Mutations in a nanobody against a STAS domain-containing protein

The target is a STAS domain-containing protein from Kitasatospora albolonga.

Target sequence: MDTPHITPHPDGWIEPVQLKITTYGTADGAVVVHLAGEISLDEGPNLQDTLAQALEPVLRCLIVDMAEVFFCDSAGLNALLNTRTATTTAGVDLVLTGVGERITRLFWATGTAEVFTVIATVQEALDRPGDGSTP

Starting nanobody, numbered sequentially along the chain: QVQLQESGGGLVQAGGSLRLSCAASGTGSNVFFMGWYRQAPGKEREFVATIFRRGGTRYADSVKGRFTISRDNAKNTVYLQMNSLKPEDTAVYYCAVIEWRGTVDIYWGQGTQVTVSS

This is the structural model for those sequences.
């Protein structure tokens, strides 16, 4: 049984864990979108807008870092699937990193596990030779 | 409602040049990027080049340095300048407009034939 790193809130419920999104580019033309928190129905459109904007400066690879993502619902999954369609059409590699076991189970339960390229860490994704932009 | 009209295809000898145009109508502010794709007989449609609203471009490796994508925002038109053409560039070339609002929607043109003779 996998245990998330996030501890329970001090009272039954107060604020949902807001999704925090940080975006940065690398010298070799990758863009990393770091996600922390929960991807819920309320956050799906915000995530999708952020991924769309992040895709524009990408020269070779868009990396979505999910190492601090503890929950993802169907809206979040749809945002990722739409991003895959956009990146494929744009000629850009999409890589998900740090996908935890809960979210891996979501991918398998929905039949989407095989559509994403998943790598353990951002650094490993940046080190991949596959698109002609290797150091 | 989105409509795409490609033009500029034709027959050209190897080493020659062609310029494809794609005029788009019925698009709103939702256009995310536009692109050119091609399909040779017996092959799947493949990516050639894309251009984003702010001018970022991407090219397939097989065309880098020979093809240039550009756009004229006033005419809502995307172009593909194809230089140093090779017989393997022979294909039907399709323009696409990609809108991203809620879902990613891809609108395709009818295609224009490019034939490069050796």
């Amino acid at each position: 049984m996998d245990t998330p790193h996030i501890t329970p809130h001090p009272d039954g419920w107060i604020e949902p864990v807001q999704l925090k999104i940080t975006t940065y580019g690398t010298a070799d033309g990758a863009v990393v979108v770091h996600l922390a928190g929960e991807i819920s129905l309320d956050e799906g459109p915000n995530l999708q807008d952020t991924l769309a904007q992040a895709l524009e400066p990408v020269l070779r690879c868009l990396i979505v870092d999910m190492a601090e993502v503890f929950f993802c619902d169907s809206a979040g999954l749809n945002a990722l699937l739409n991003t895959r369609t956009a990146t494929t059409t744009a000629g850009v590699d999409l890589v998900l990193t740090g996908v935890g076991e809960r979210i891996t189970r979501l991918f398998w339960a929905t039949g989407t596990a095989e559509v994403f390229t998943v790598i353990a860490t951002v650094q490993e994704a940046l080190d991949r030779p596959g698109d002609g932009s290797t150091p | 409602q989105v409509q795409l009209q490609e033009s500029g295809g034709g027959l050209v000898q190897a080493g020659g040049s062609l310029r494809l145009s794609c005029a788009a109508s019925g698009t709103g502010s939702n256009v995310f990027f536009m692109g050119w794709y091609r399909q040779a007989p017996g092959k799947e449609r493949e990516f050639v080049a894309t251009i984003f609203r702010r001018g970022g471009t991407r090219y397939a490796d097989s065309v880098k340095g020979r093809f240039t994508i550009s756009r004229d925002n006033a005419k809502n038109t995307v172009y593909l300048q194809m230089n140093s053409l090779k017989p393997e560039d022979t294909a039907v070339y399709y323009c696409a407009v990609i809108e991203w609002r809620g879902t990613v929607d891809i609108y395709w043109g009818q295609g224009t034939q490019v034939t490069v003779s050796s």

All structures and binding effects described here are computed, not measured.

1. The first mutant changes Arg54 to Ile in the nanobody's CDR2, where the arginine lies against target Glu56 and hydrogen-bonds to it through its own backbone. Predicted affinity decreases sharply, and the starting design remains the current lead. The mutant cannot be placed reliably on the target. A branched hydrocarbon is probably a poor substitute for a flexible, positive side chain beside an acidic residue.

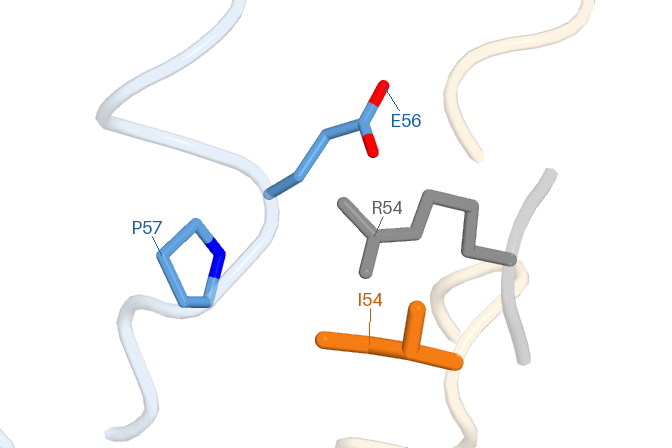
Arg54 to Ile near target Glu56 and Pro57, with the old side chain in gray, the new one in orange and target residues in blue. These views use one predicted model apiece and draw its polar contacts as dashes; only those that persist from model to model count as bonds in the text.

2. The mutation Phe52 to His alters a CDR2 ring that rests on target Leu55, Glu56 and Ala90. The predicted effect is strongly negative, and Phe52 stays. No dependable binding geometry emerges. Histidine is also aromatic, but it is smaller and more polar, and may cover this largely nonpolar patch poorly.

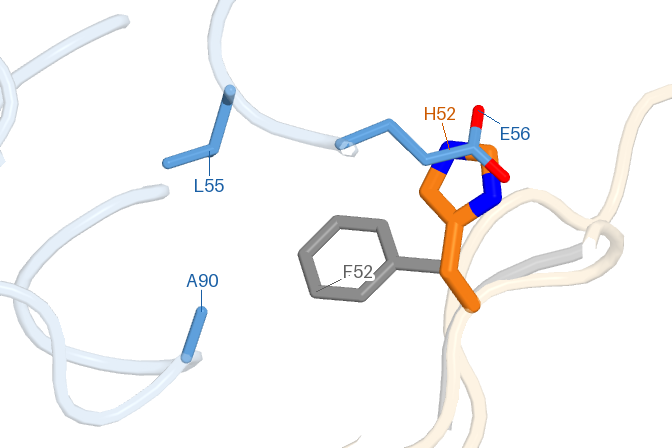
Phe52 to His, overlaid on the earlier design's pose, with target Leu55, Glu56 and Ala90.

3. Also in CDR2, Thr50 to Val replaces a residue that touches target Ala90 and hydrogen-bonds to its backbone. Predicted affinity increases, and this mutant becomes the current lead. Val50 still touches Ala90 without the hydrogen bond, while nanobody Arg58 gains a bond to that alanine's backbone and nanobody Phe52 loses contact with it. Exchanging a hydroxyl for a methyl plausibly suits the nonpolar alanine, with the arginine taking over the polar role.

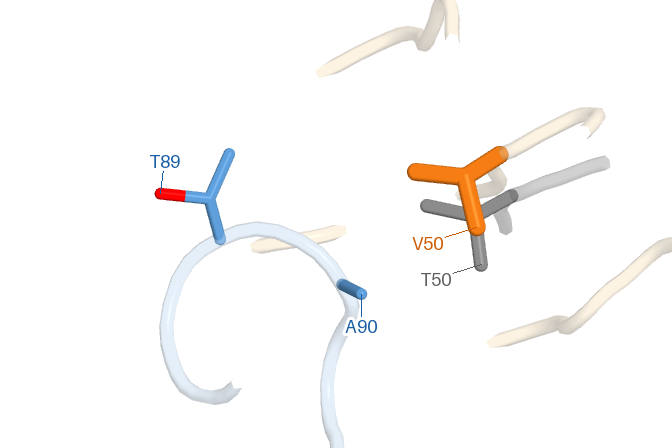
Thr50 to Val beside target Thr89 and Ala90.

4. In CDR1, Phe32 to Arg replaces a ring lying against Ala52 and Leu55 on a target helix. The modelled interface improves, and the mutation joins Val50 in the current lead. Arg32 keeps the contact with Ala52, gives up Leu55 and forms a salt bridge with target Asp49. The charge pair appears to be worth more than the lost hydrophobic contact.

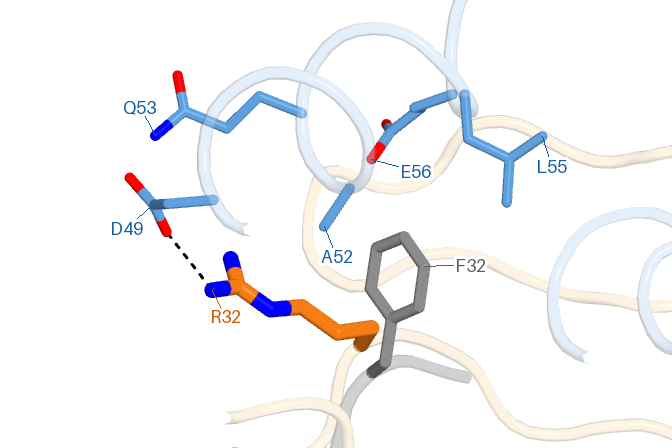
Phe32 to Arg with target Asp49, Ala52, Gln53, Leu55 and Glu56.

5. This mutant combines Ile98 to Leu and Gly102 to Asn in CDR3. Ile98 touches target Thr89, and the Gly102 backbone hydrogen-bonds to target Gln48 and Asn82. Predicted affinity is higher, and both mutations are carried forward. Leu98 reaches target Ala86 as well as Thr89, whereas Asn102 keeps only the backbone bond to Asn82. Leucine's different branching may fit the helix surface better, but the contributions of the two mutations cannot be separated.

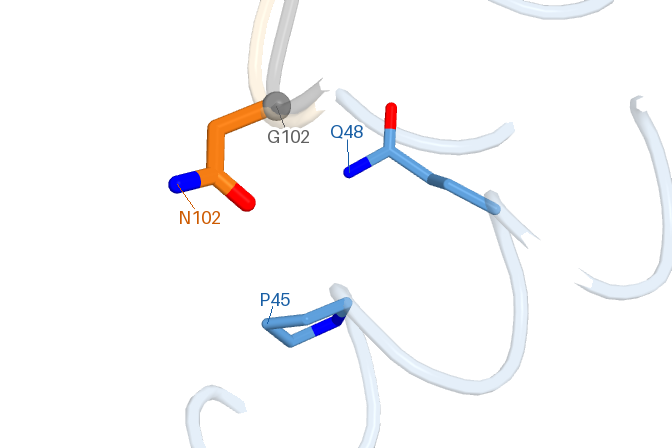
Gly102 to Asn near target Pro45 and Gln48.

6. The CDR1 mutation Phe33 to Lys replaces a ring that covers target Thr89 and Ala90. Predicted affinity is far lower than for the current lead, which is retained. The mutant's position on the target is uncertain. Lysine probably brings a charge into a spot with no acidic partner, while also removing a broad packing surface.

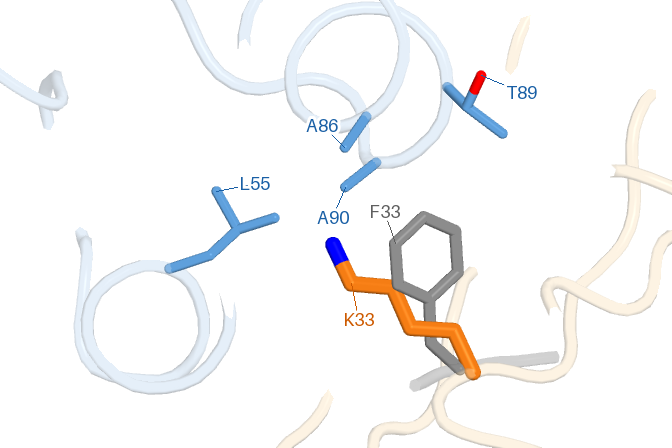
Phe33 to Lys, superimposed on the earlier design's pose, with target Leu55, Ala86, Thr89 and Ala90.

7. With Phe52 to Ser, the mutation falls on the CDR2 ring that now contacts target Leu55 and Glu56. The modelled interface deteriorates severely, and the mutation is dropped. The complex is too uncertain for new contacts to be assigned. A short, polar serine presumably cannot fill the space that the phenyl ring occupies.

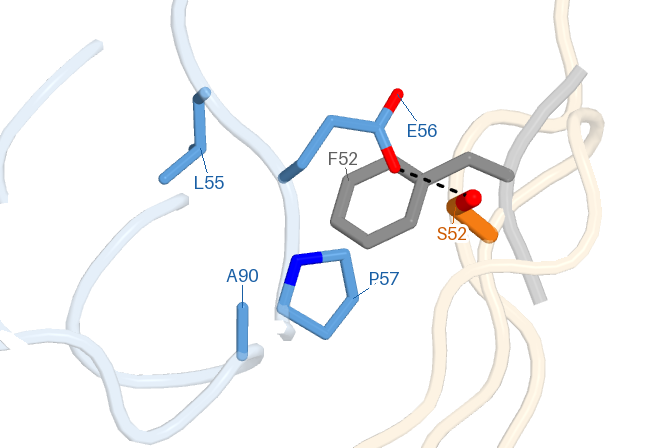
Phe52 to Ser with target Leu55, Glu56, Pro57 and Ala90.

8. In CDR3, Leu98 to His changes the side chain that sits on target Ala86 and Thr89. Predicted affinity decreases greatly, so the current lead keeps Leu98. No well-defined complex is obtained. A rigid, polar imidazole is likely a worse match than an aliphatic side chain for the methyl groups on this helix face.

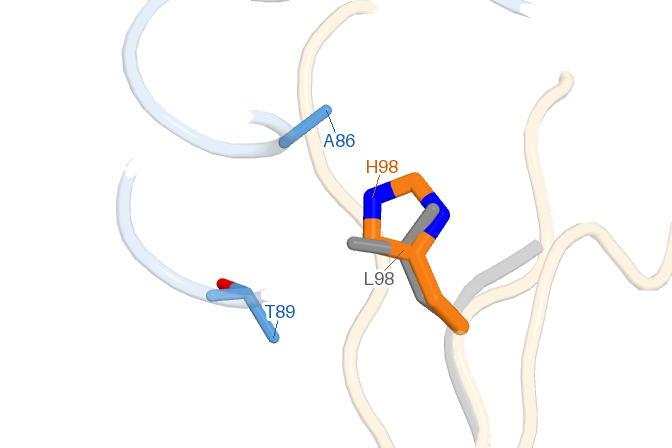
Leu98 to His, laid onto the earlier design's pose, beside target Ala86 and Thr89.

9. This mutant pairs Val50 to Ala in CDR2 with Val104 to Thr in CDR3. In the current lead, Val50 only grazes target Ala90, while Val104 rests against target Asn82 and Thr85. The predicted effect is strongly negative, and neither mutation is kept. The nanobody has no reliable placement. Both changes remove nonpolar surface, one by shortening and one by introducing a hydroxyl, and either or both could be responsible.

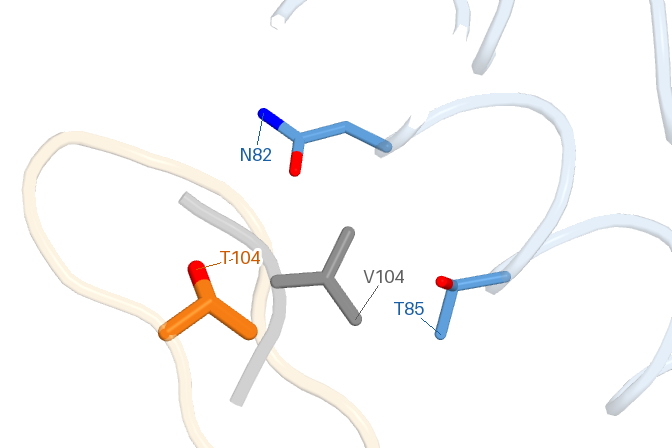
Val104 to Thr, overlaid on the earlier design's pose, with target Asn82 and Thr85.

10. The mutation Phe52 to Leu puts an aliphatic side chain where the CDR2 ring meets target Leu55 and Glu56. Predicted affinity is much lower, and the current lead stands. Leu52 touches Glu56 but no longer Leu55, and nanobody Arg58 loses its hydrogen bond to the backbone of target Ala90. Together with the histidine and serine mutants, this suggests that the position needs the size and flat shape of phenylalanine as well as its hydrophobicity.

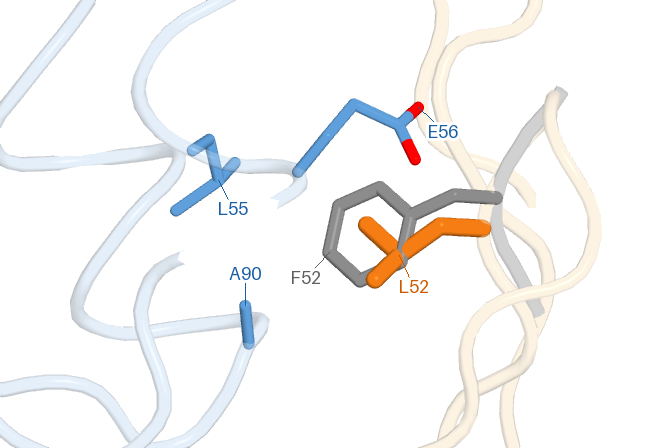
Phe52 to Leu with target Leu55, Glu56 and Ala90.

11. In CDR3, Asn102 to Asp places a negative charge on a residue whose backbone hydrogen-bonds to target Asn82. Predicted affinity is essentially unchanged, and the current lead keeps Asn102. Asp102 makes the same bond. Because this contact uses the main chain, a similarly shaped side chain probably makes little difference.

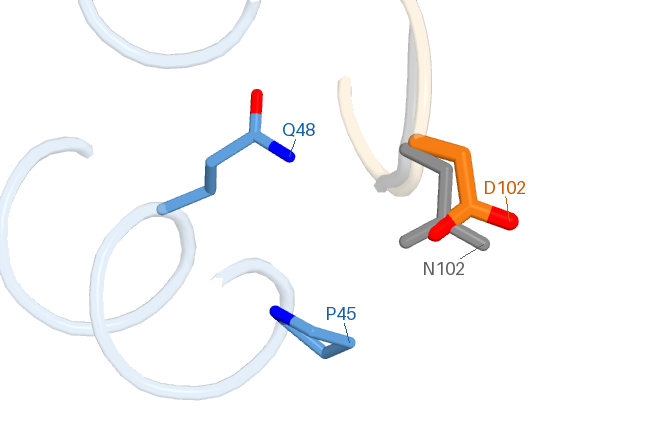
Asn102 to Asp near target Pro45 and Gln48.

12. Arg53 to Tyr in CDR2 is combined with Trp100 to Gln in CDR3. Arg53 has only marginal contact with target Glu56. Trp100 hydrogen-bonds to target Gln48 and nestles among that residue, Leu51, Ala52, Asn82, Thr83 and Ala86. The modelled interface deteriorates greatly, and both mutations are discarded. Tyr53 remains marginal, and Gln100 touches only Gln48. Elsewhere, nanobody Phe33 and Ile106 gain contacts with target Ala86 and Thr85, respectively, and the backbone of nanobody Arg101 bonds to Gln48. Loss of the indole bridging two helices is the likelier cause of the decline, although it is not tested alone.

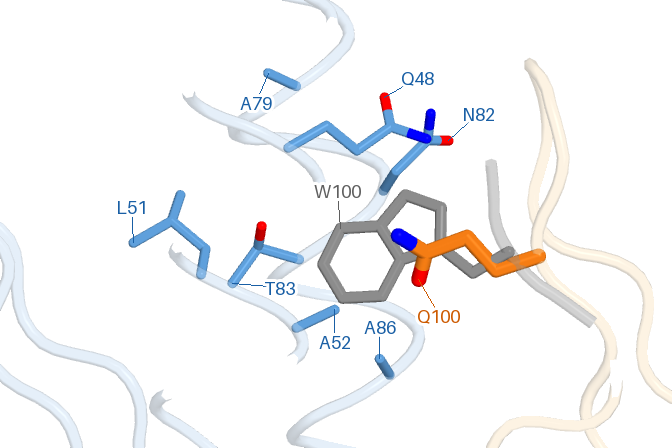
Trp100 to Gln among target Gln48, Leu51, Ala52, Ala79, Asn82, Thr83 and Ala86.

13. Phe52 to Gly removes the CDR2 side chain that lies on target Leu55 and Glu56. Predicted affinity decreases steeply, leaving the current lead in place. No trustworthy arrangement of the two proteins is found. The result fits a need for the phenyl ring, and glycine may also make the loop more flexible.

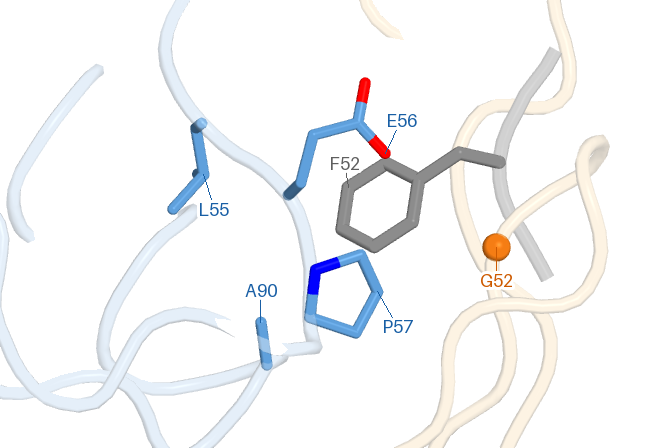
Phe52 to Gly with target Leu55, Glu56, Pro57 and Ala90.

14. This mutant carries Arg58 to Lys in CDR2 and Val104 to Ala in CDR3. Arg58 hydrogen-bonds to the backbone of target Val58, Ala90 and Gly91 and touches Val92, while Val104 contacts target Asn82 and Thr85. The predicted effect is strongly negative, and neither mutation is adopted. Lys58 bonds to the backbone of target Leu59 and Gly91 and lies against both and Val92. Ala104 retains the valine's partners and adds a hydrogen bond from its backbone to Asn82. Lysine's single amine may be unable to reproduce the guanidinium's bonding pattern, but the smaller side chain at nanobody position 104 could also contribute.

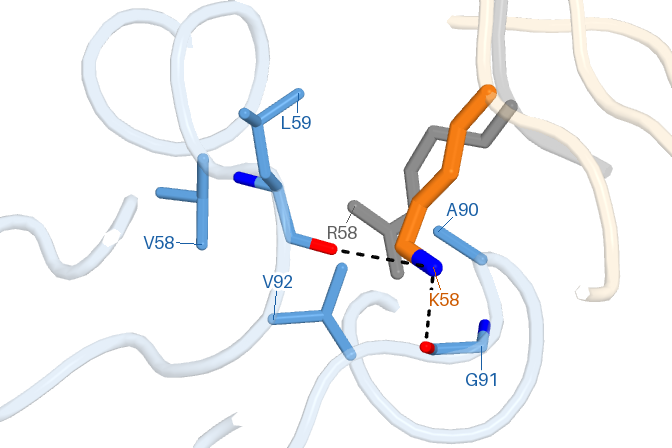
Arg58 to Lys with target Val58, Leu59, Ala90, Gly91 and Val92.

15. In CDR2, Gly55 to Asn adds a side chain to a residue that just brushes target Glu56. Predicted affinity stays about the same, and the current lead is unchanged. Asn55 makes similarly faint contact, which suggests that this peripheral position has room for asparagine but gains nothing from it.

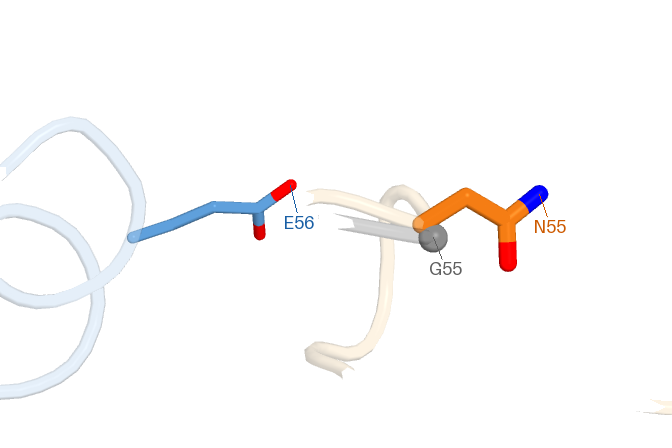
Gly55 to Asn beside target Glu56.

The best design overall is mutant 5, which carries Phe32 to Arg, Thr50 to Val, Ile98 to Leu and Gly102 to Asn. Its predicted affinity is far higher than that of the starting nanobody, and its interface is modelled with confidence.

Final sequence: QVQLQESGGGLVQAGGSLRLSCAASGTGSNVRFMGWYRQAPGKEREFVAVIFRRGGTRYADSVKGRFTISRDNAKNTVYLQMNSLKPEDTAVYYCAVLEWRNTVDIYWGQGTQVTVSS

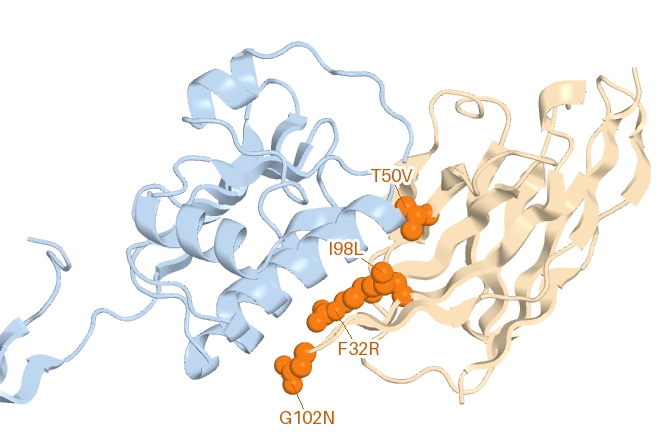
The final complex, with the target in pale blue, the nanobody in pale orange and the side chains that differ from the start as orange spheres.

The predictions favor a binder that lays nonpolar side chains across two helical stretches of the target, Gln48 to Glu56 and Asn82 to Ala90. Nanobody Trp100 spans both, Phe52 covers target Leu55 and Glu56, and Phe33 covers target Thr89 and Ala90. Aliphatic residues suit the nearby nanobody positions, with Val50, Leu98, Val104 and Ile106 in the best design. Framework Tyr37 and Phe47 add contacts around target Thr89 to Gly91, although they, like Ile106, are not varied.

Around this core, the predictions favor arginines on the nanobody: Arg32 and Arg54 form salt bridges with target Asp49 and Glu56, respectively, and Arg58 bonds to the target backbone where the helices give way to loops. Nanobody positions 55 and 102 tolerate the small polar residues tried. The changes to avoid are smaller or more polar replacements for Phe52, lysine at 33, histidine at 98 and isoleucine at 54. Replacing Trp100 or Arg58, or reducing the nonpolar surface of Val50 or Val104, also looks unfavorable, though that evidence comes from double mutants.